# Designing a minibinder against a Catenulispora thioesterase domain protein

The target is an acyl-CoA thioesterase domain-containing protein from Catenulispora.

Target sequence: MSEPFYRRVGDTAFEPTQATESPWDQSLQHGGPPSALLLGEIEKVTAGHGRIASAQIDFLGVIPRKTGTVEVRTLRPGRRVRLDAATLTIDGKVAAEARCWTIATNPGAEKQVEHRTVALPAIPDAAPDLSLIH

Starting binder sequence: SSFRELMRELLEKLLRRLEELEEKGETEEENIREAIREFFEDIKRLKEENNFSEEEEEAIDRVMARFNVELPPNLEIEAVKDFVRQLLPDF

Folding the sequences together gives this model.
């Protein structure tokens, strides 16, 4: 069984394991683990509402292999479509941010949208690399 | 001007090293990986030897982050050279 990327060490605090190590610099994380962490924390907030329809992850700088905190906030509330963000902060500096559009997974609600010709909010212009979400 | 020139010099040094590996037929993944690790060490040294502004430090960190995010696990010499070339116009 492979080692997990993170150990939760507080309500919002996560300690990276060696599995997060960048191939270029062992003091840094590569991009996959932080992406999975941010999206996973968003999904804990949105799972009862729907499924992620699209995601964008911005890496604002290098991500040290140090304990970080993840804060999730709702940017646009909504019953059919919502926008949530998560930020990873290490040493008081935001290192990465994810933004996710979540669409209701209730088949009736989804059919209702289609039958009513309701315009959905725009998907972010930059297509996320969905391989980083999984 | 000094910041941009220094960054360009390090990226060009990495590109020249990759080209040298290719010319000598020494394009094993580990050799490519070592070249990138040396670039990261050069970046660290550059930051230690200069008093870059916060904005310049952030620009350096974004370049390093792109290596951590955008390079595939299978290192192919031409793909890595192309990736480095994509960074040069920024400087």
């Amino acid at each position: 069984m492979s080692e997990p990327f993170y150990r939760r060490v507080g309500d919002t605090a996560f300690e990276p394991t060696q599995a997060t190590e960048s191939p270029w610099d062992q003091s840094l994380q590569h991009g996959g683990p932080p992406s999975a962490l941010l999206l996973g924390e968003i999904e804990k907030v949105t799972a009862g509402h729907g499924r992620i329809a699209s995601a964008q992850i911005d890496f604002l700088g290098v991500i040290p292999r140090k304990t970080g905190t993840v804060e999730v906030r709702t940017l646009r509330p909504g019953r059919r479509v919502r926008l949530d963000a998560a930020t990873l902060t290490i040493d008081g500096k935001v290192a990465a941010e994810a933004r996710c559009w979540t669409i209701a997974t209730n088949p009736g609600a989804e059919k209702q949208v289609e039958h009513r010709t309701v315009a959905l909010p725009a998907i972010p212009d930059a297509a996320p690399d969905l391989s980083l979400i999984h | 001007s000094s910041f941009r020139e220094l960054m360009r010099e390090l990226l060009e040094k990495l590109l020249r090293r990759l080209e040298e590996l290719e010319e000598k037929g020494e394009t094993e993944e580990e050799n490519i990986r070592e070249a990138i690790r040396e670039f990261f060490e050069d970046i660290k040294r550059l930051k230690e030897e200069n008093n870059f502004s916060e904005e310049e430090e952030e620009a350096i960190d974004r370049v390093m982050a792109r290596f951590n995010v955008e390079l595939p696990p299978n290192l192919e010499i031409e793909a890595v050279k192309d990736f480095v070339r994509q960074l040069l116009p920024d400087f």

All structures and binding outcomes here come from computation rather than experiment.

## Variant 1

Problem: How is the binder with R37L, F40I and N68D predicted to fare against the starting design?

Solution: It fares worse, with no reliable pose. In the starting binder, Arg37 hydrogen-bonds to the backbone of target Pro23 and rests against Trp24, while Phe40 lies against target Trp24 and Asp25. Binder Asn68 hydrogen-bonds to target Ser22 and pairs backbone to backbone with Gly31. Any of the three mutations could be responsible, and the starting binder remains the working design.

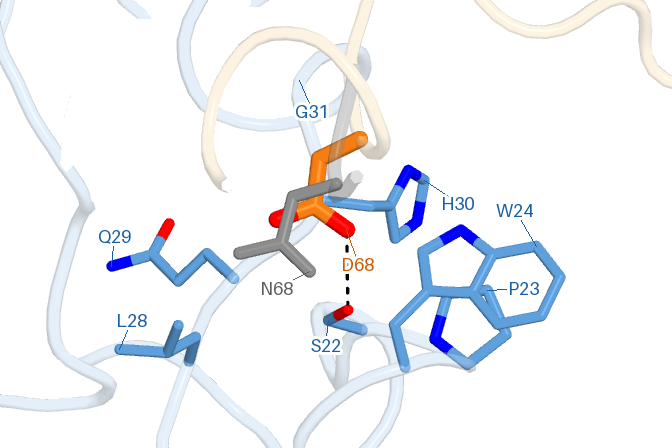
N68D beside target Ser22, Trp24 and Gly31, with the old side chain gray, the new one orange and target residues blue. Throughout, dashed lines are the polar contacts of just the one model drawn; a bond that most other predictions lack is treated as absent in the text.

## Variant 2

Problem: How does the variant with R62W, F67L and L75Y compare with the working design in predicted affinity?

Solution: It falls far short, and its placement is uncertain. Binder Arg62 only grazes target Leu60, but the backbone of Phe67 and the side chain of Leu75 both engage target Trp24. Disturbing the fit around that tryptophan is one possible cause.

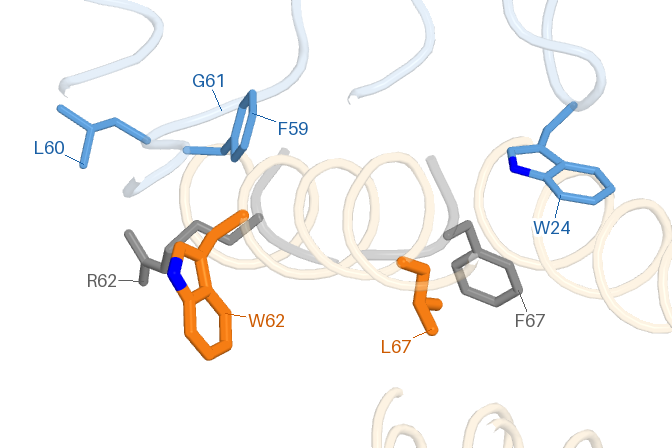
R62W and F67L with target Trp24, Phe59 and Leu60.

## Variant 3

Problem: Would D61E, A65L and L71M likely compromise the binder's hold?

Solution: Unlikely; the predicted hold stays about the same, so they are not kept. The pose shifts, with binder Glu61 now lying against target Val62, Leu65 reaching target Phe59 as well as Gly61, and Met71 taking over the contact with target Trp24. Added contact need not bring a gain.

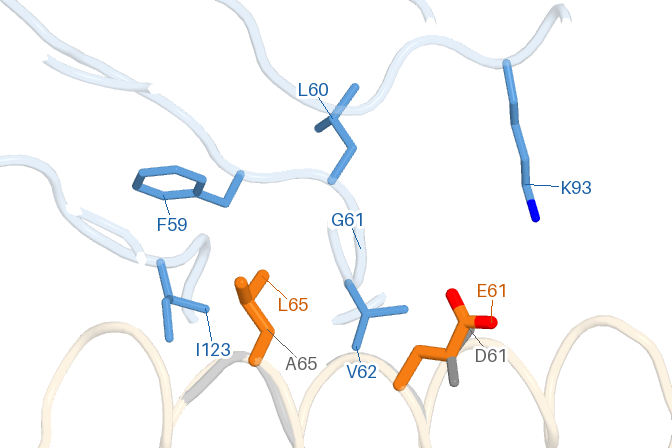
A65L and D61E near target Phe59, Gly61 and Val62, with the old binder superimposed on the new pose.

## Variant 4

Problem: Is it correct to expect R37M to outperform the working design?

Solution: No; it is predicted to underperform, and no dependable pose emerges. Methionine is long and flexible like arginine, but cannot donate a side-chain hydrogen bond to the backbone of target Pro23. This lone mutation suggests that the bond matters in binder helix 2.

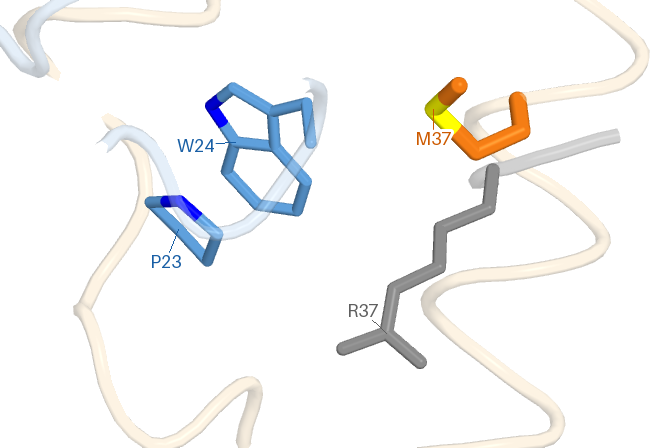
R37M beside target Pro23 and Trp24.

## Variant 5

Problem: How does P73Q fare against the working design in the prediction?

Solution: It fares better and becomes the working design. Neither proline nor glutamine at this binder loop position touches the target consistently, so contacts do not explain the gain. Greater backbone freedom is one possibility.

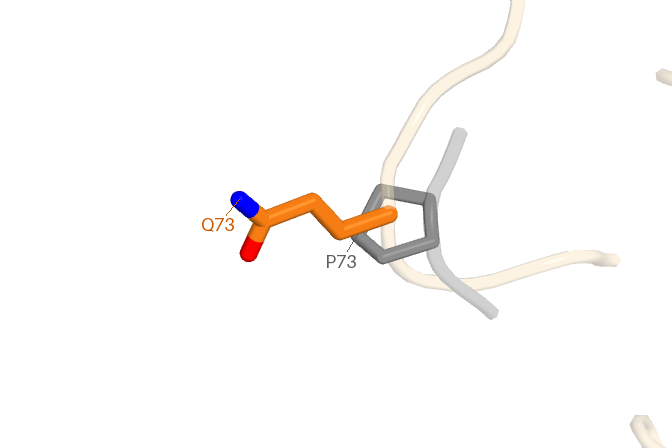
P73Q, with no target residue near enough to draw.

## Variant 6

Problem: How does the predicted affinity with I36L, R37A and L75A compare with the working design's?

Solution: It falls well below, with no trustworthy pose. All three original binder residues lie against target Trp24. The alanines probably leave its ring less enclosed, and Ala37 cannot bond to target Pro23 as arginine does, though the effects cannot be separated.

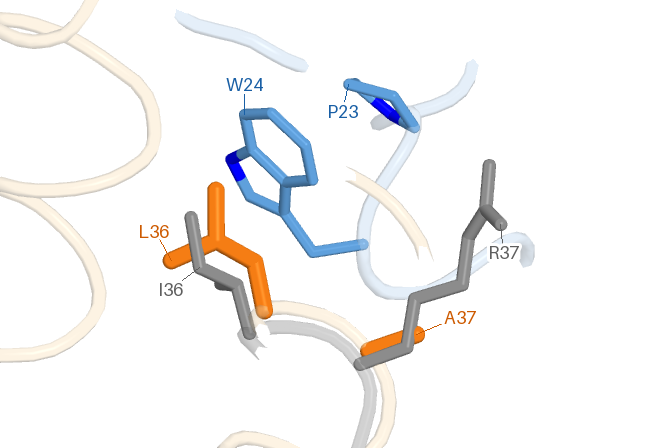
R37A and I36L beside target Pro23 and Trp24.

## Variant 7

Problem: Would M64Y, F67E and N68F be expected to weaken the hold?

Solution: Yes, severely, and the model finds no settled pose. In binder helix 3, Met64 only brushes target Leu28 and Val62. Glu67 puts a charge where an aromatic residue adjoins target Trp24, and Phe68 lacks a polar group for target Ser22. Either could be costly.

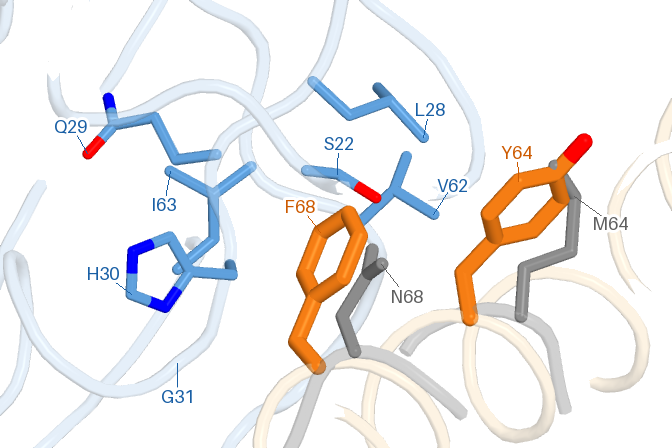
N68F and M64Y overlaid on the earlier pose, near target Ser22, Leu28, Gly31 and Val62.

## Variant 8

Problem: Is the variant with R33Y, R62Q and N68R predicted to outperform the working design?

Solution: No; it underperforms by a wide margin and has no reliable pose. Binder Arg33 rests on target Trp24, whereas Arg62 is peripheral. Arginine at 68 may be too long for asparagine's place by target Ser22 and Gly31, but this variant does not isolate it.

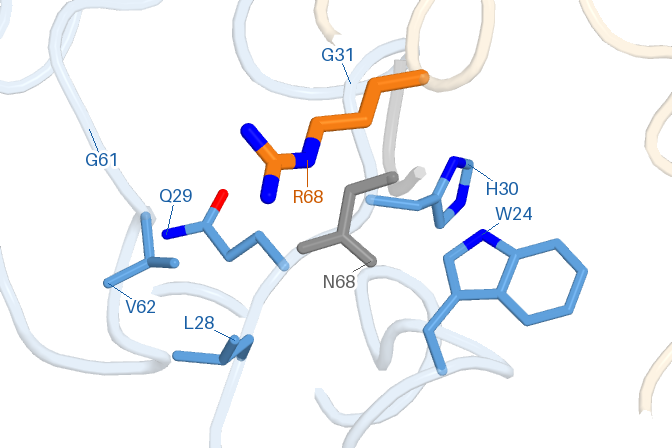
N68R among target Trp24, Gln29, His30 and Gly31.

## Variant 9

Problem: How is L75I expected to fare against the working design?

Solution: About equally, so leucine stays. Binder Leu75 sits against target Trp24, while isoleucine only skims it. This loop position apparently tolerates a looser fit from a similar aliphatic side chain.

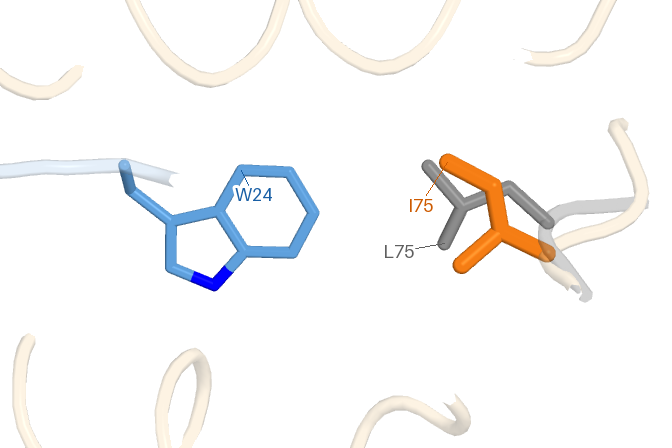
L75I beside target Trp24.

## Variant 10

Problem: How does the variant with R62N, F67H and L75F compare in computed affinity?

Solution: It falls far short of the working design, and its pose is unresolved. Binder Arg62 has little contact to lose. Around target Trp24, a more polar residue at binder position 67 or a bulky ring at 75 may fit poorly. Variant 2 changes the same positions with a similar result.

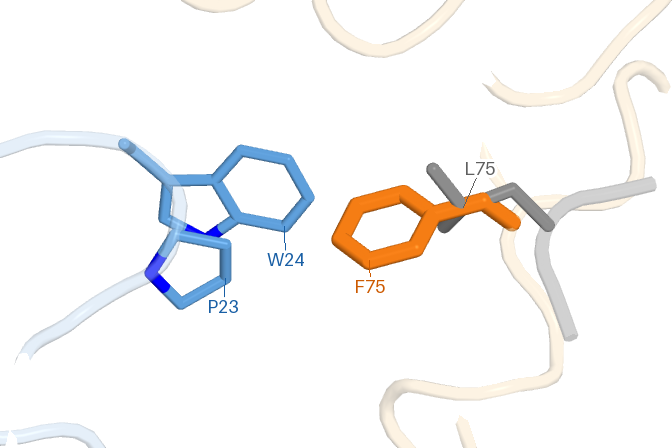
L75F overlaid on the earlier pose, beside target Pro23 and Trp24.

## Variant 11

Problem: Would N68S likely compromise the hold?

Solution: Yes, the predicted hold weakens. Binder Ser68 makes only glancing contact with target Ser22, Trp24, Gln29, His30 and Gly31. The hydrogen bond to Ser22 and the backbone pairing with Gly31 disappear, suggesting that asparagine's reach and shape help seat the binder against this target loop.

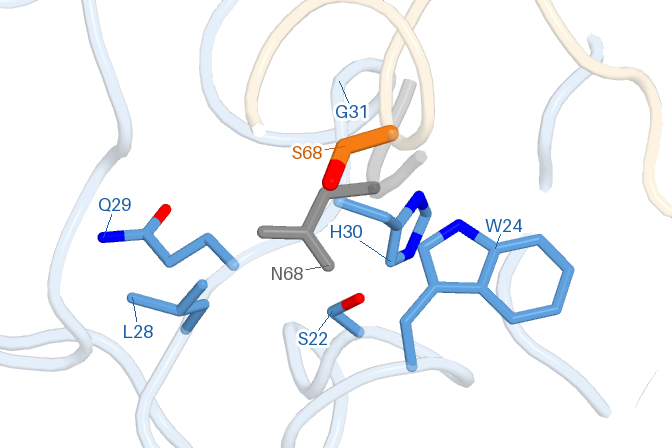
N68S with target Ser22, Trp24 and Leu28 through Gly31.

## Variant 12

Problem: Is it correct to expect K44I, M64Y and A65F to improve binding?

Solution: No; the prediction is far worse, without a dependable pose. Isoleucine cannot form the salt bridge from binder Lys44 to target Asp25. The new rings may also crowd the target near Leu28 and Gly61, although leucine at binder position 65 is accommodated in variant 3.

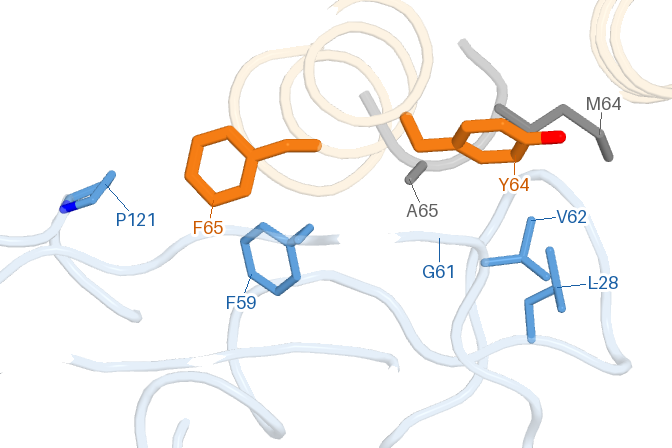
M64Y and A65F near target Leu28, Phe59, Gly61 and Val62.

## Variant 13

Problem: How do R33K, A59E and L75P fare together in the prediction?

Solution: They fare better, and all enter the working design. Binder Lys33 gives up arginine's contact with target Trp24 and just brushes Pro23, Pro75 keeps the Trp24 contact, and Glu59 makes no lasting contact. Binder Gln73 now settles against target Pro23 and His30, while Asp61 eases away from target Val62 and Phe67 loses its backbone bond to Trp24. Proline may reshape the loop favorably, but no mutation can be credited alone.

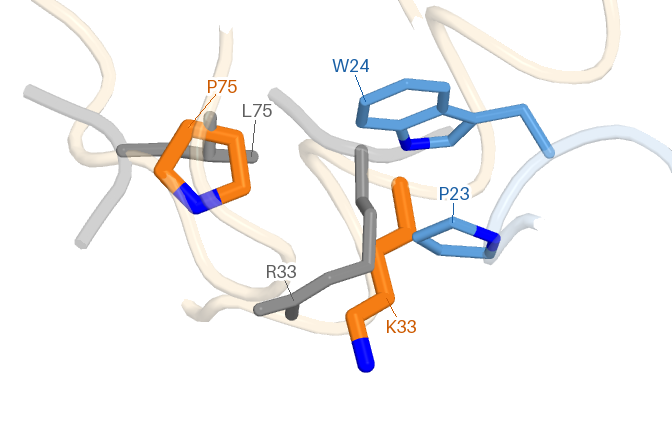
R33K and L75P beside target Pro23 and Trp24.

## Variant 14

Problem: How does the variant with E34R, E58D and N74D compare in predicted affinity?

Solution: It closely matches the working design and is not kept. Binder Asp58 gains a salt bridge with target Lys93, and Phe67 recovers its backbone bond to target Trp24; binder positions 34 and 74 still have no steady partner. The new bonds bring no clear net benefit.

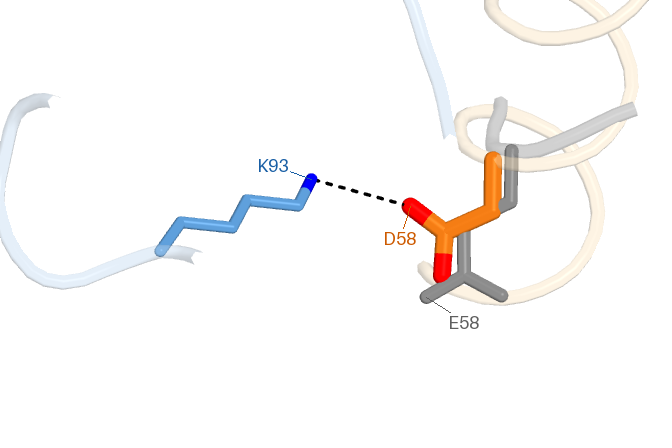
E58D with target Lys93.

## Variant 15

Problem: Would F40Y, F67K and N68Y be expected to loosen the hold?

Solution: Yes, greatly, and no credible pose remains. Binder Phe40 and Phe67 both lie against target Trp24, and their replacements add a hydroxyl and a charge to that nonpolar setting. Tyr68 also replaces the compact amide that bonds to target Ser22. Each is a plausible contributor.

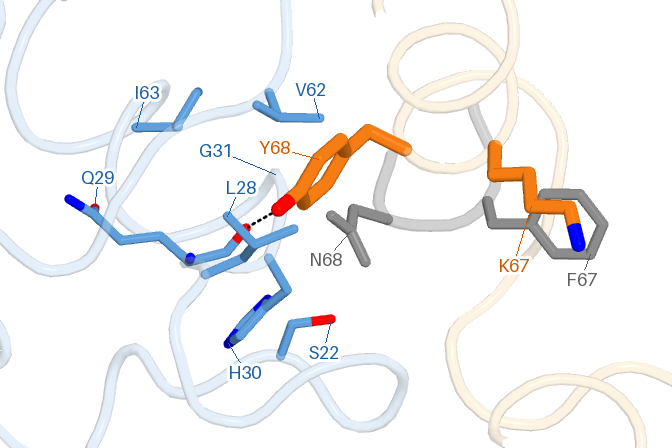
N68Y and F67K near target Ser22, Leu28, His30 and Gly31.

## Variant 16

Problem: Is D61Y predicted to outperform the working design?

Solution: No; it is on par, so aspartate stays. Binder Tyr61 lies against target Val62, which aspartate only grazes, and binder Gln73 gains a hydrogen bond to target His30. Covering Val62 seems insufficient by itself for a gain.

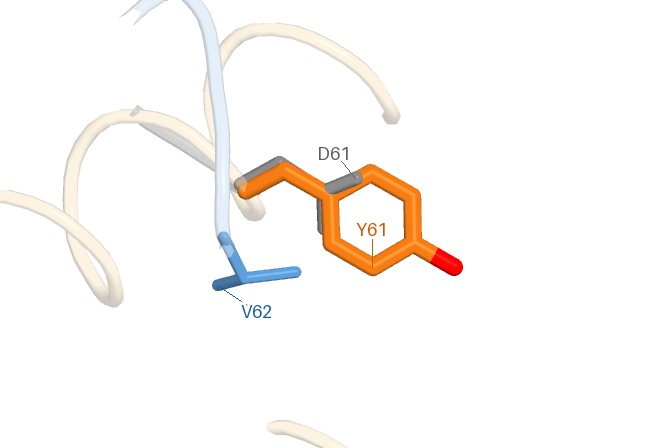
D61Y beside target Val62, with the old binder superimposed on the new pose.

## Variant 17

Problem: How are R37Y, K44N and N68Q predicted to fare against the working design?

Solution: Far worse. Binder Tyr37 still touches target Trp24 but loses the bond to Pro23. Binder Asn44 makes no salt bridge and scarcely reaches target Asp25, with which Phe40 also loses contact. Binder Gln68 preserves the bonds to target Ser22 and Gly31 and adds one to Trp24, so the losses in helix 2 are the likelier cause.

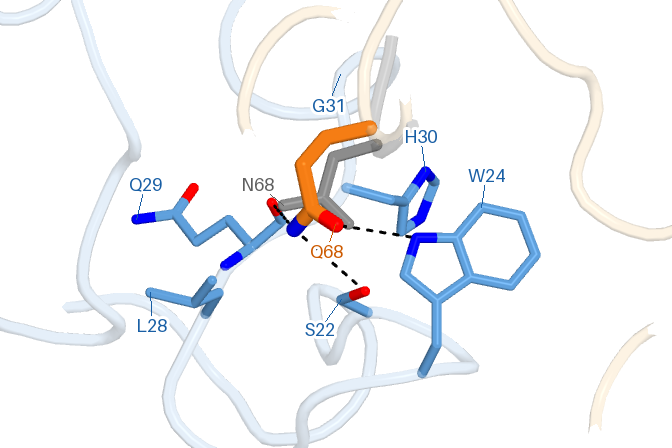
N68Q among target Ser22, Trp24 and Gly31.

## Variant 18

Problem: How does the variant with E23A, R37Q and D61E compare in predicted affinity?

Solution: It outperforms the working design and replaces it. Binder Gln37 keeps the bond to the backbone of target Pro23 and the contact with Trp24, suggesting that a well-placed donor matters more here than positive charge. Binder Glu61 reaches target Val62, Phe67 regains its backbone bond to target Trp24, and binder Ala23, in helix 1, has no steady contact. The gain belongs to the combination.

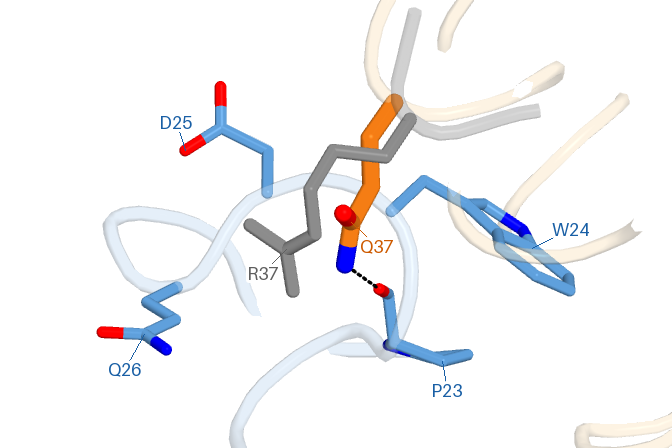
R37Q beside target Pro23, Trp24 and Asp25.

## Variant 19

Problem: Would P72K likely compromise the hold?

Solution: Unlikely; the predicted hold is about the same, and proline stays. Either residue at this binder loop position only brushes target Trp24, which may explain the tolerance.

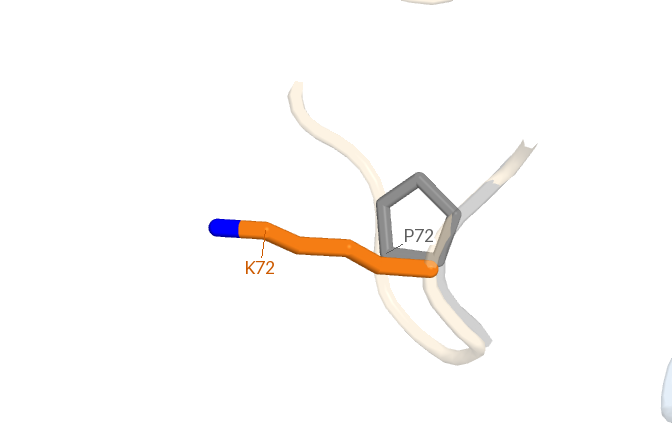
P72K, with no target residue close enough to show.

## The final design and what the target wants

Variant 18 is the best design overall, carrying E23A, R33K, R37Q, A59E, D61E, P73Q and L75P. It is predicted to bind far better than the starting design, and its modelled interface is confident.

Final binder sequence: SSFRELMRELLEKLLRRLEELEAKGETEEENIKEAIQEFFEDIKRLKEENNFSEEEEEEIERVMARFNVELPQNPEIEAVKDFVRQLLPDF

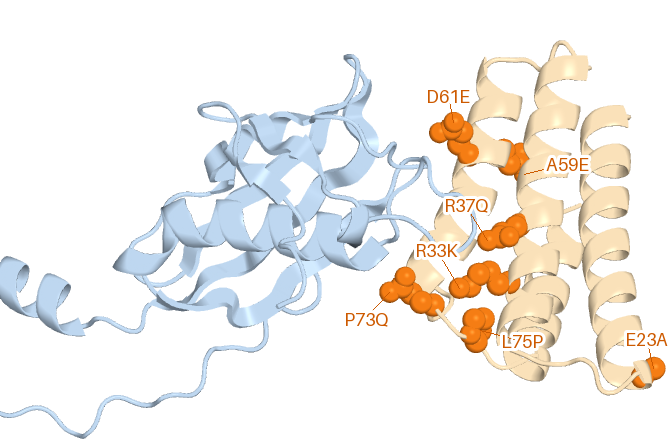
The final complex, with the target pale blue, the binder pale orange and side chains that differ from the start as orange spheres.

The predictions favor enclosing target Trp24 with largely nonpolar surfaces. In the final model these come from binder Ile36, Phe40, Leu71, Pro75 and the stems of Lys33 and Gln37, with Phe67 adding a backbone hydrogen bond.

Around that core, they favor glutamine or arginine at binder position 37 to bond to the backbone of target Pro23, lysine at 44 to pair with target Asp25, and asparagine at 68 to engage target Ser22 and Gly31. Binder Gln73 lies against target Pro23 and His30. At the more tolerant edge, binder Glu61, Ala65 and Val69 meet target Val62, Gly61 and Phe59, respectively, and extra contact there alone brings no clear predicted gain.

The clearest things to avoid are losing the hydrogen bond from binder position 37 and shortening Asn68 to serine. Replacing binder Phe40, Lys44 or Phe67, or placing aromatic rings at 64, 68 or 75, also accompanies poorer predictions, though only in combination with other mutations.